# Minibinder design against a DUF192 domain-containing protein

The target is a DUF192 domain-containing protein from unclassified Candidatus Micrarchaeota.

Target sequence: MAKILLNNKRIIAKDALIAKTFLQKMRGLMFRRKAVPIWFEFLWERRWAIHSFFVPFPFDAVFVDAEGRVVDAAERIMPFTMRITPKKSCKFLLELPAGSVGKFKIRKGDNISVLL

Starting binder: MRKYVRLFLRLQREKVRARGRTFSREDMEAAIARVEGFAADLERDGEPAGDVRELIRLLKEELAAQ

The two are predicted to dock like this:
């Protein structure tokens, strides 16, 4: 479990799940009744597409580069969305409950930090 | 899996209803075709597609029943 900080100050998730594999990411959201924060690390920096197939609720996705900067965000991804591609290369993905990007005013260029 | 079939169909019907139409057999066939394309994309990229293929099978059973 990890804390996720916005700009090294504001806690935006107290107990985010850390997913290291695609299966852990899928199981983190699949079969849940609501989204929980998940931090996922891709193998290398690339414009990684994601999908929400079998995620039964809307959620927000924040795409983060290897330096911890937000490069893109997708708000209110609906269930069964087949492909969401970030506008720039990313190393990390932060999945949050729908509305979180608006609530915390997460914007391109913001810093995302992970504390264990 | 049956609850994901129901969720999928509910969301498809809502999309069609938002356009002022009733969900038809042709809408179902088109939705299945899109999911088939998604499954093929996953397989081409080396990603697991078994759950998507099971959804397709169940959707086809639903289509065949009515």
């Amino acid at each position: 479990m990890a804390k996720i900080l916005l700009n090294n100050k504001r806690i935006i998730a107290k107990d985010a799940l850390i997913a290291k594999t695609f299966l852990q990411k899928m199981r983190g959201l699949m079969f849940r009744r609501k989204a929980v924060p998940i931090w996922f690390e891709f193998l290398w920096e690339r414009r990684w597409a994601i999908h929400s197939f079998f995620v039964p609720f809307p959620f927000d996705a924040v795409f983060v580069d290897a330096e911890g900067r937000v490069v893109d965000a997708a708000e209110r991804i609906m269930p069964f969305t087949m492909r969401i591609t970030p506008k720039k290369s990313c190393k990390f993905l932060l999945e949050l409950p729908a509305g979180s990007v608006g609530k915390f005013k997460i914007r391109k260029g913001d810093n995302i930090s992970v504390l264990l | 899996m049956r609850k994901y079939v129901r969720l999928f169909l509910r969301l498809q019907r809502e999309k069609v209803r938002a356009r002022g139409r009733t969900f038809s057999r042709e809408d179902m066939e088109a939705a299945i075709a899109r999911v088939e394309g998604f499954a093929a994309d996953l397989e081409r990229d080396g990603e697991p597609a078994g759950d998507v293929r099971e959804l397709i099978r169940l959707l086809k059973e639903e289509l065949a029943a009515q």

All structures and effects described here are computed predictions, and real binding may differ.

## Round 1: Y4Q

Binder Y4, in helix 1, rests against target F31, F54, P56 and F80. Y4Q is predicted to weaken binding, so the starting binder remains the working design. No reliable complex emerges. In this background, flexible, polar glutamine probably substitutes poorly for a ring lying among hydrophobic side chains.

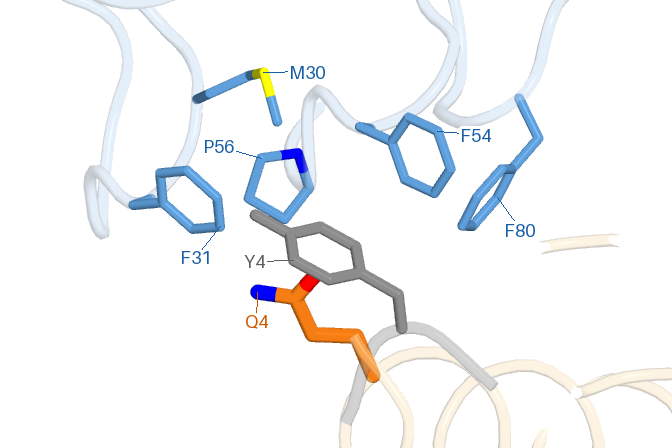
Y4Q overlaid on the earlier pose, with the old side chain gray, the new one orange and target residues, including F31, F54, P56 and F80, blue. Here and below, any dashes link polar atoms that lie close in one sampled model; a bond that most other predictions lack is treated as absent in the text.

## Round 2: V35K

Binder V35, in helix 2, touches target F53. V35K is modelled as unfavorable for binding and is dropped. The variant has no dependable placement, plausibly because a long, charged lysine fits badly where compact valine meets the ring.

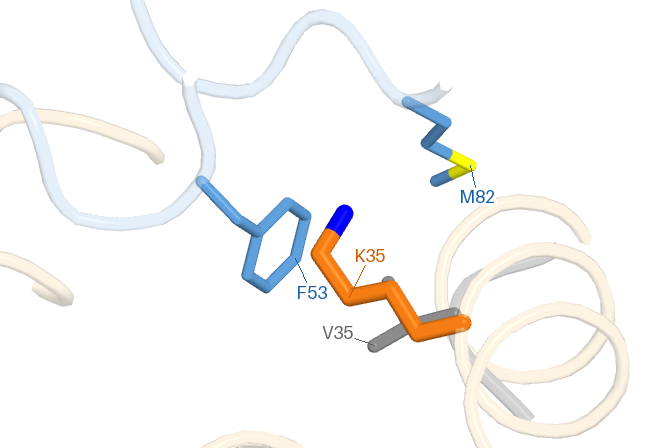
V35K overlaid on the earlier pose beside target F53 and M82.

## Round 3: F8H/V52Y

Binder F8 in helix 1 contacts target F80, and binder V52 in helix 3 contacts target F53. With F8H/V52Y, the complex is expected to form less readily, and neither change is kept. Its geometry is uncertain. Histidine may be too polar or tyrosine too bulky, but their effects cannot be separated.

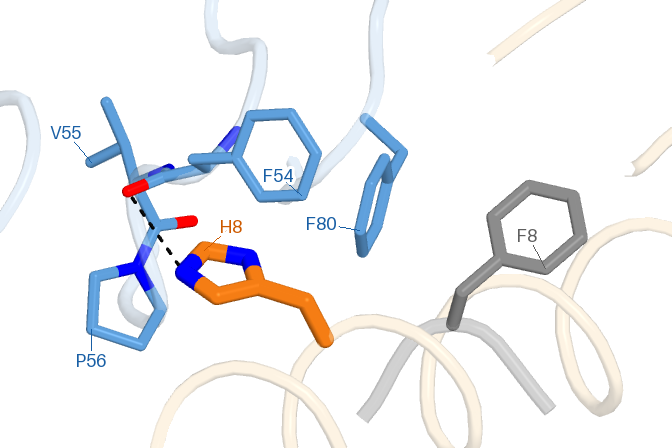
F8H with target F54, V55, P56 and F80.

## Round 4: Y4V/L55Y

Binder Y4 meets target F31, F54, P56 and F80, while binder L55 in helix 3 lies against target F53 and F54. Introducing Y4V/L55Y impairs predicted binding, so the working design stands. No clear binding mode results. Valine may leave a gap, or the new tyrosine may bury an unpaired hydroxyl.

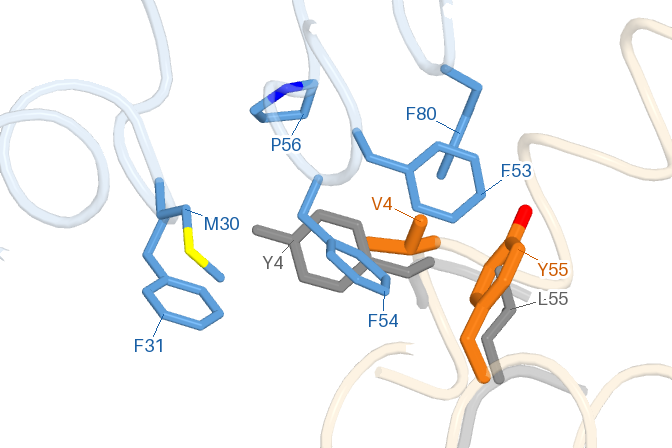
Y4V/L55Y overlaid on the earlier pose near target F31, F53, F54, P56 and F80.

## Round 5: D51L

Binder D51, in helix 3, sits against target F54. Once D51L is made, the binder is predicted to grip the target far more tightly, and this becomes the working design. L51 keeps the contact with target F54 and also reaches F31. Aspartate is costly to strip of water beside aromatic rings, so leucine likely removes that penalty while covering more hydrophobic surface.

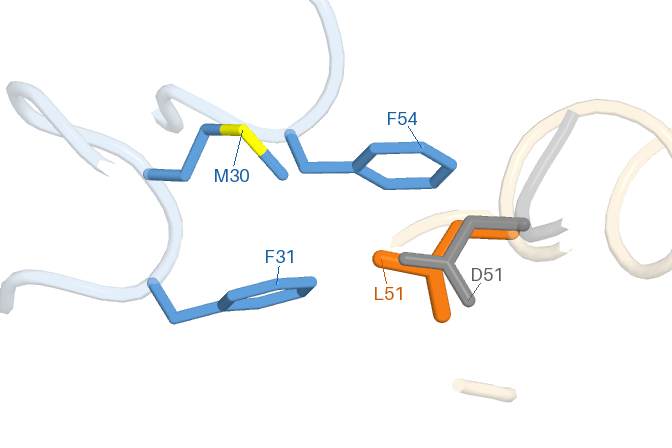
D51L with target M30, F31 and F54.

## Round 6: F38Y

Binder F38, in helix 2, contacts target H51, F53 and M82. After F38Y, the binder shows a loss in computed affinity, so phenylalanine stays. Y38 still touches target F53 and M82 but loses H51. The added hydroxyl may shift the ring out of a close fit.

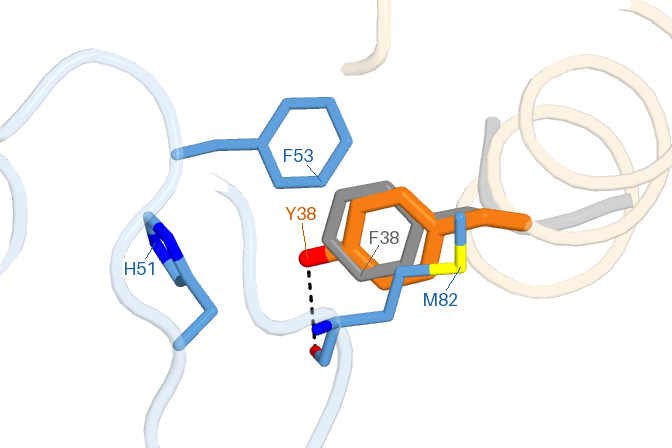
F38Y with target H51, F53 and M82.

## Round 7: L7E/L11I/R34T

In binder helix 1, L7 touches target P56, P79 and F80, and L11 touches target P79. Binder R34, in helix 2, grazes target M82. L7E/L11I/R34T greatly weakens predicted binding and is discarded. The binder cannot be placed reliably. A carboxylate facing prolines and phenylalanine is a plausible cause, though either other change could contribute.

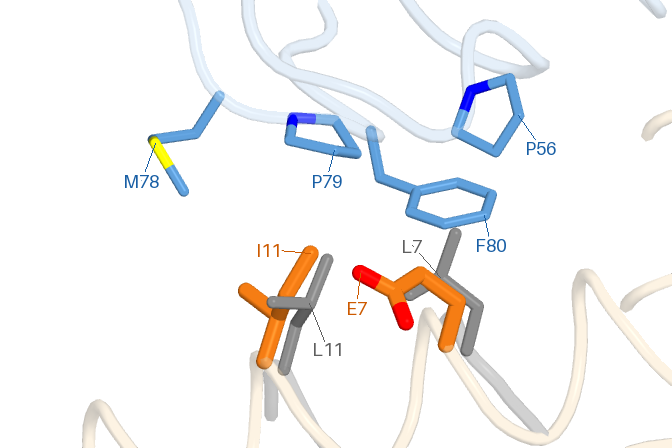
L7E/L11I with target P56, M78, P79 and F80.

## Round 8: Y4R/F8Y/L51E

Binder Y4 contacts target F31, F54, P56 and F80. Binder F8 meets target F80, and binder L51 meets target F31 and F54. Y4R/F8Y/L51E is modelled as strongly unfavorable and is not adopted.

R4 and E51 touch only target F54, while Y8 stays on target F80. Binder L11 gains target F80 and binder V52 gains target F54, but binder L55 loses target F80. Uncovering target F31 and bringing charges to a hydrophobic patch probably outweigh the gains.

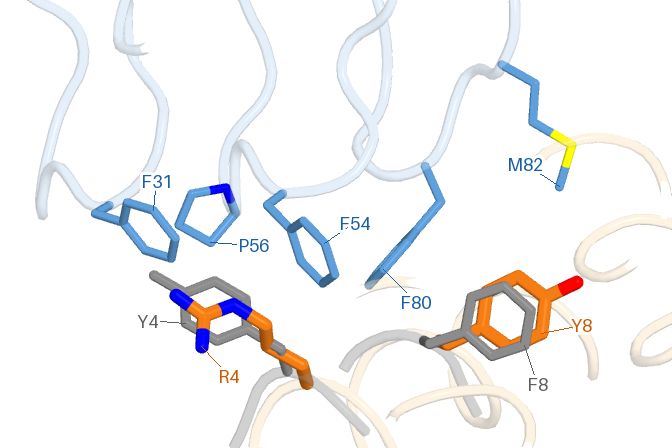
Y4R/F8Y with target F31, F54, P56, F80 and M82.

## Round 9: A33E/R34A/V52F

Binder A33, in helix 2, has no stable target contact. Binder R34 brushes target M82, and binder V52 rests on target F53. With A33E/R34A/V52F, the complex is expected to form much less readily, leaving the working design as it is. The new contacts are unresolved. Crowding by phenylalanine and the more negative charge of helix 2 are both possible causes.

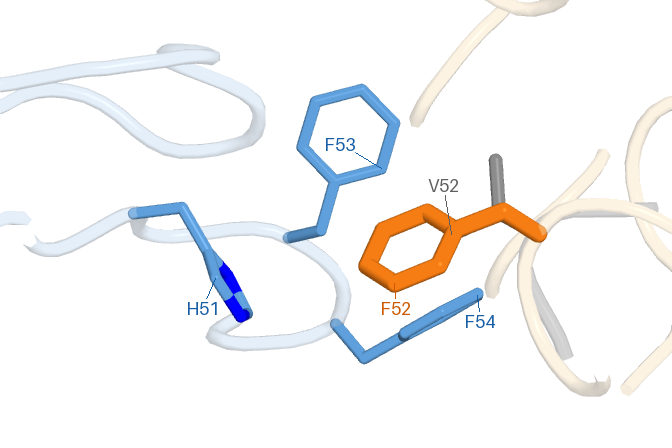
V52F with target H51, F53 and F54.

## Round 10: R34I

Binder R34 makes only marginal contact with target M82. Introduced alone, R34I severely impairs predicted binding, so arginine is retained. No trustworthy complex results, and so light a contact does not explain the loss. Arginine may matter through its charge or by favoring a helix more than branched isoleucine does.

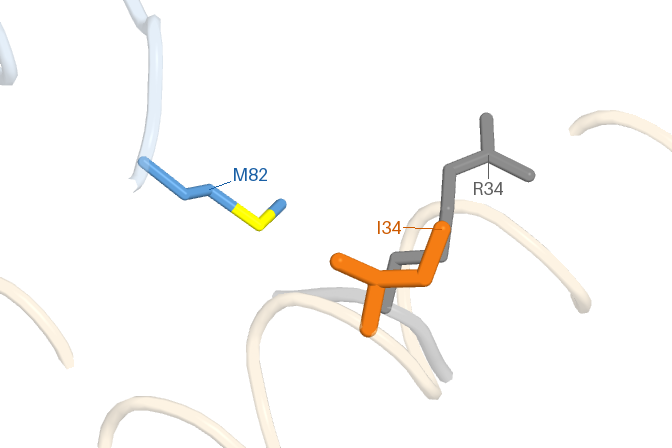
R34I overlaid on the earlier pose beside target M82.

## Round 11: Y4S/E29R

Binder Y4 lies against target F31, F54, P56 and F80, whereas binder E29, in helix 2, has no lasting target contact. Once Y4S/E29R is made, the modelled grip is tighter, and both changes enter the working design.

S4 touches only target F54, R29 finds no steady partner, and binder V52 gains target F54. These contacts do not readily explain the improvement. A small repositioning or the charge reversal may help, but neither change is tested alone. Tyrosine at binder position 4 is evidently dispensable in this combination.

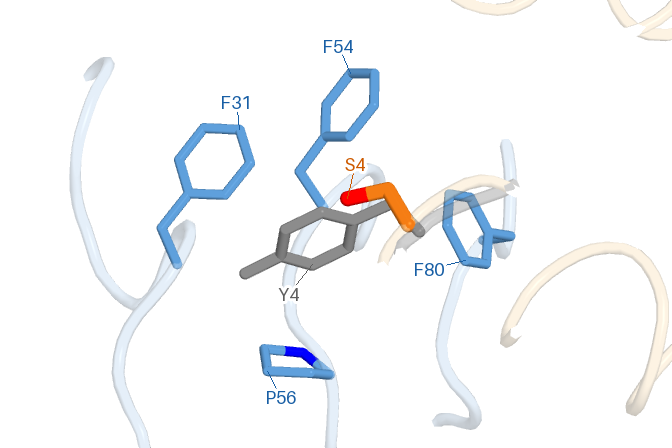
Y4S with target F31, F54, P56 and F80.

## Round 12: F38W

Binder F38 sits among target H51, F53 and M82. After F38W, predicted affinity falls far below that of the working design, and the change is dropped. No convincing placement is found. Together with F38Y, this suggests a site with little room for anything larger than phenylalanine.

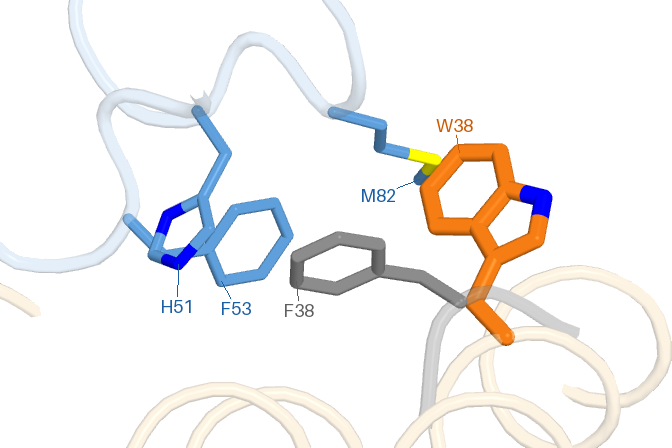
F38W overlaid on the earlier pose near target H51, F53 and M82.

## Round 13: S4Y/E47T/L55F

Binder S4 touches target F54, binder loop residue E47 skims target M26, and binder L55 contacts target F53, F54 and F80. S4Y/E47T/L55F improves predicted binding and gives the new working design.

Y4 regains target F31, P56 and F80, T47 settles against target M26, and F55 keeps leucine's partners. Binder R34 now rests on target M82 and binder P48 on target F22, although binder L7 loses target P79. Fuller aromatic packing and a closer loop probably help, but no single change can be credited.

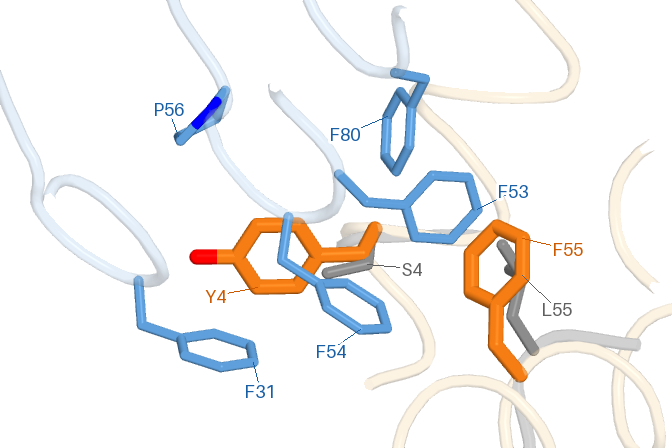
S4Y/L55F with target F31, F53, F54, P56 and F80.

## Round 14: G46D/F55W

Binder G46, in the loop before helix 3, lightly touches target F22. Binder F55 meets target F53, F54 and F80. G46D/F55W is computed to be highly unfavorable and is set aside. The bound arrangement is uncertain. Tryptophan may overfill the aromatic cluster, or aspartate may disturb a loop that relies on glycine's flexibility.

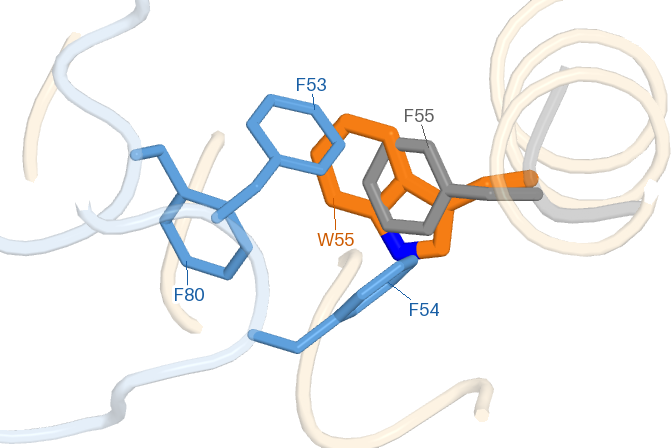
F55W with target F53, F54 and F80.

## Round 15: L7E/G46V

Binder L7 contacts target P56 and F80, and binder G46 just reaches target F22. With L7E/G46V, the complex is predicted to form far less readily, so neither change carries forward. No reliable contacts can be read. As in round 7, burying glutamate is a likely cost, though valine could also strain the loop.

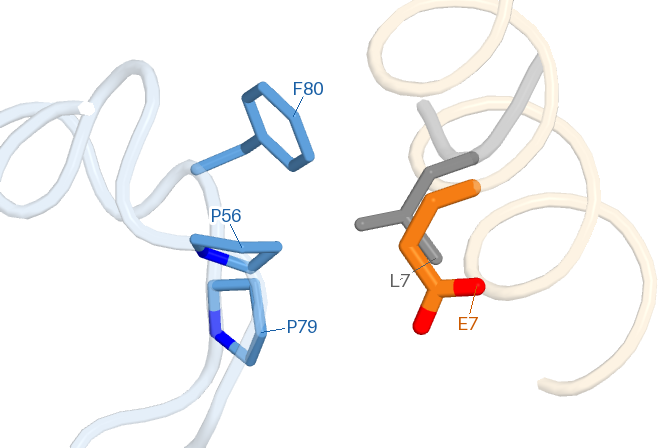
L7E with target P56, P79 and F80.

## Round 16: Y4K/G46V/V52S

Binder Y4 covers target F31, F54, P56 and F80. Binder G46 grazes target F22, and binder V52 touches target F53 and F54. Introducing Y4K/G46V/V52S sharply impairs modelled binding, and the working design stands. The variant lacks a well-defined position on the target. Lysine and serine probably make the binding face too polar, perhaps compounded by loop strain.

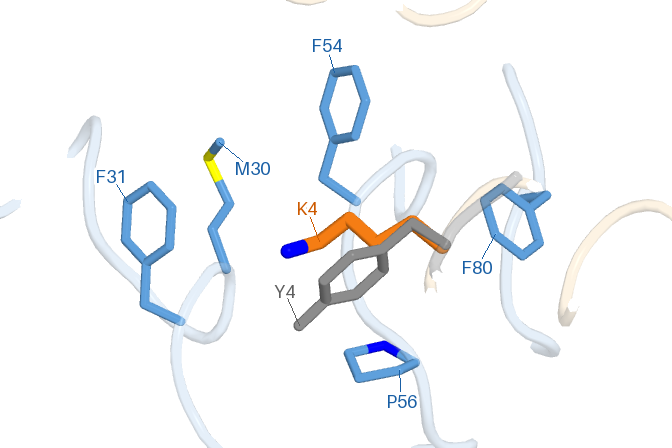
Y4K with target M30, F31, F54, P56 and F80.

## Round 17: F8K/V52T

Binder F8 leans on target F80, and binder V52 on target F53 and F54. Once F8K/V52T is made, the expected grip is much looser, and both changes are discarded. No dependable structure results. Lysine replaces a ring with a charge and threonine replaces a methyl with a hydroxyl, so either could spoil hydrophobic packing.

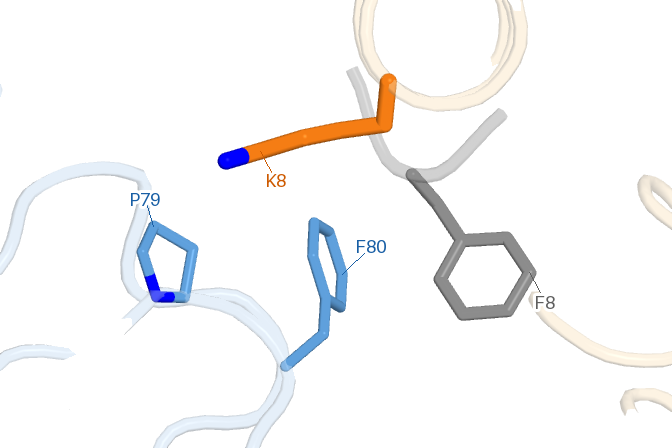
F8K overlaid on the earlier pose near target P79 and F80.

## Round 18: Y4V/G46A/V52L

Binder Y4 contacts target F31, F54, P56 and F80. Binder G46 brushes target F22, and binder V52 meets target F53 and F54. After Y4V/G46A/V52L, the binder shows a large loss in predicted affinity, and the working design is unchanged. The complex is poorly defined. All the new side chains are nonpolar, which suggests that shape or loop geometry matters alongside hydrophobicity.

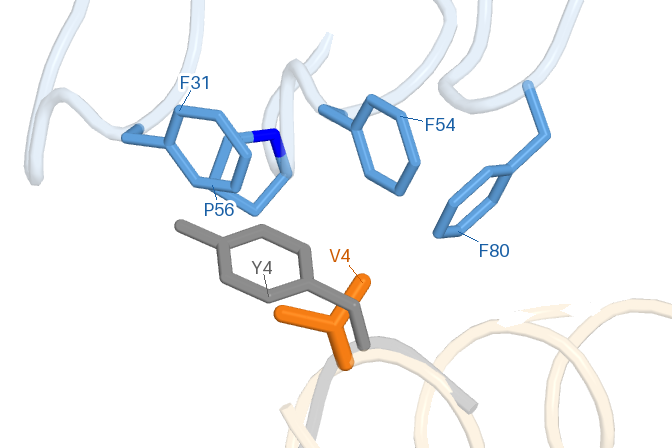
Y4V with target F31, F54, P56 and F80.

## The resulting design and what the target favors

The best design overall comes from round 13 and carries E29R/E47T/D51L/L55F, with position 4 back to its original tyrosine. It is predicted to bind far better than the starting binder, and its interface is modelled with confidence.

Final binder: MRKYVRLFLRLQREKVRARGRTFSREDMRAAIARVEGFAADLERDGTPAGLVREFIRLLKEELAAQ

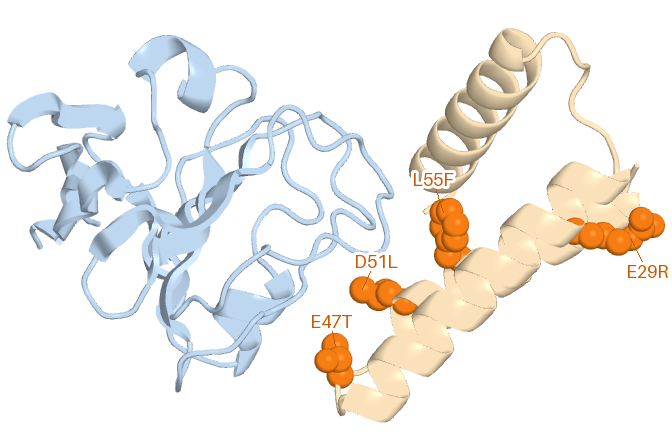
The final complex, with the target pale blue, the binder pale orange and side chains that differ from the start as orange spheres.

The predictions favor a closely fitted hydrophobic face over target F31, F53, F54, P56, P79, F80 and M82. On binder helix 3, the clearest gain is leucine in place of aspartate at 51, alongside compact valine at 52 and phenylalanine or leucine at 55. On helix 2, they favor valine at 35, phenylalanine over larger rings at 38, and keeping arginine at 34. Helix 1 contributes L7, F8, L11 and the broadly contacting Y4, although serine at 4 also fares well together with E29R. In the binder loop, T47 and P48 cover target M26 and F22, and glycine is the safest choice at 46, though it is only ever replaced alongside other changes.

The predictions generally disfavor adding charged or polar groups to the hydrophobic face and enlarging binder position 38 or, on less direct evidence, 52. They also argue against assuming that a residue with little target contact is free to change.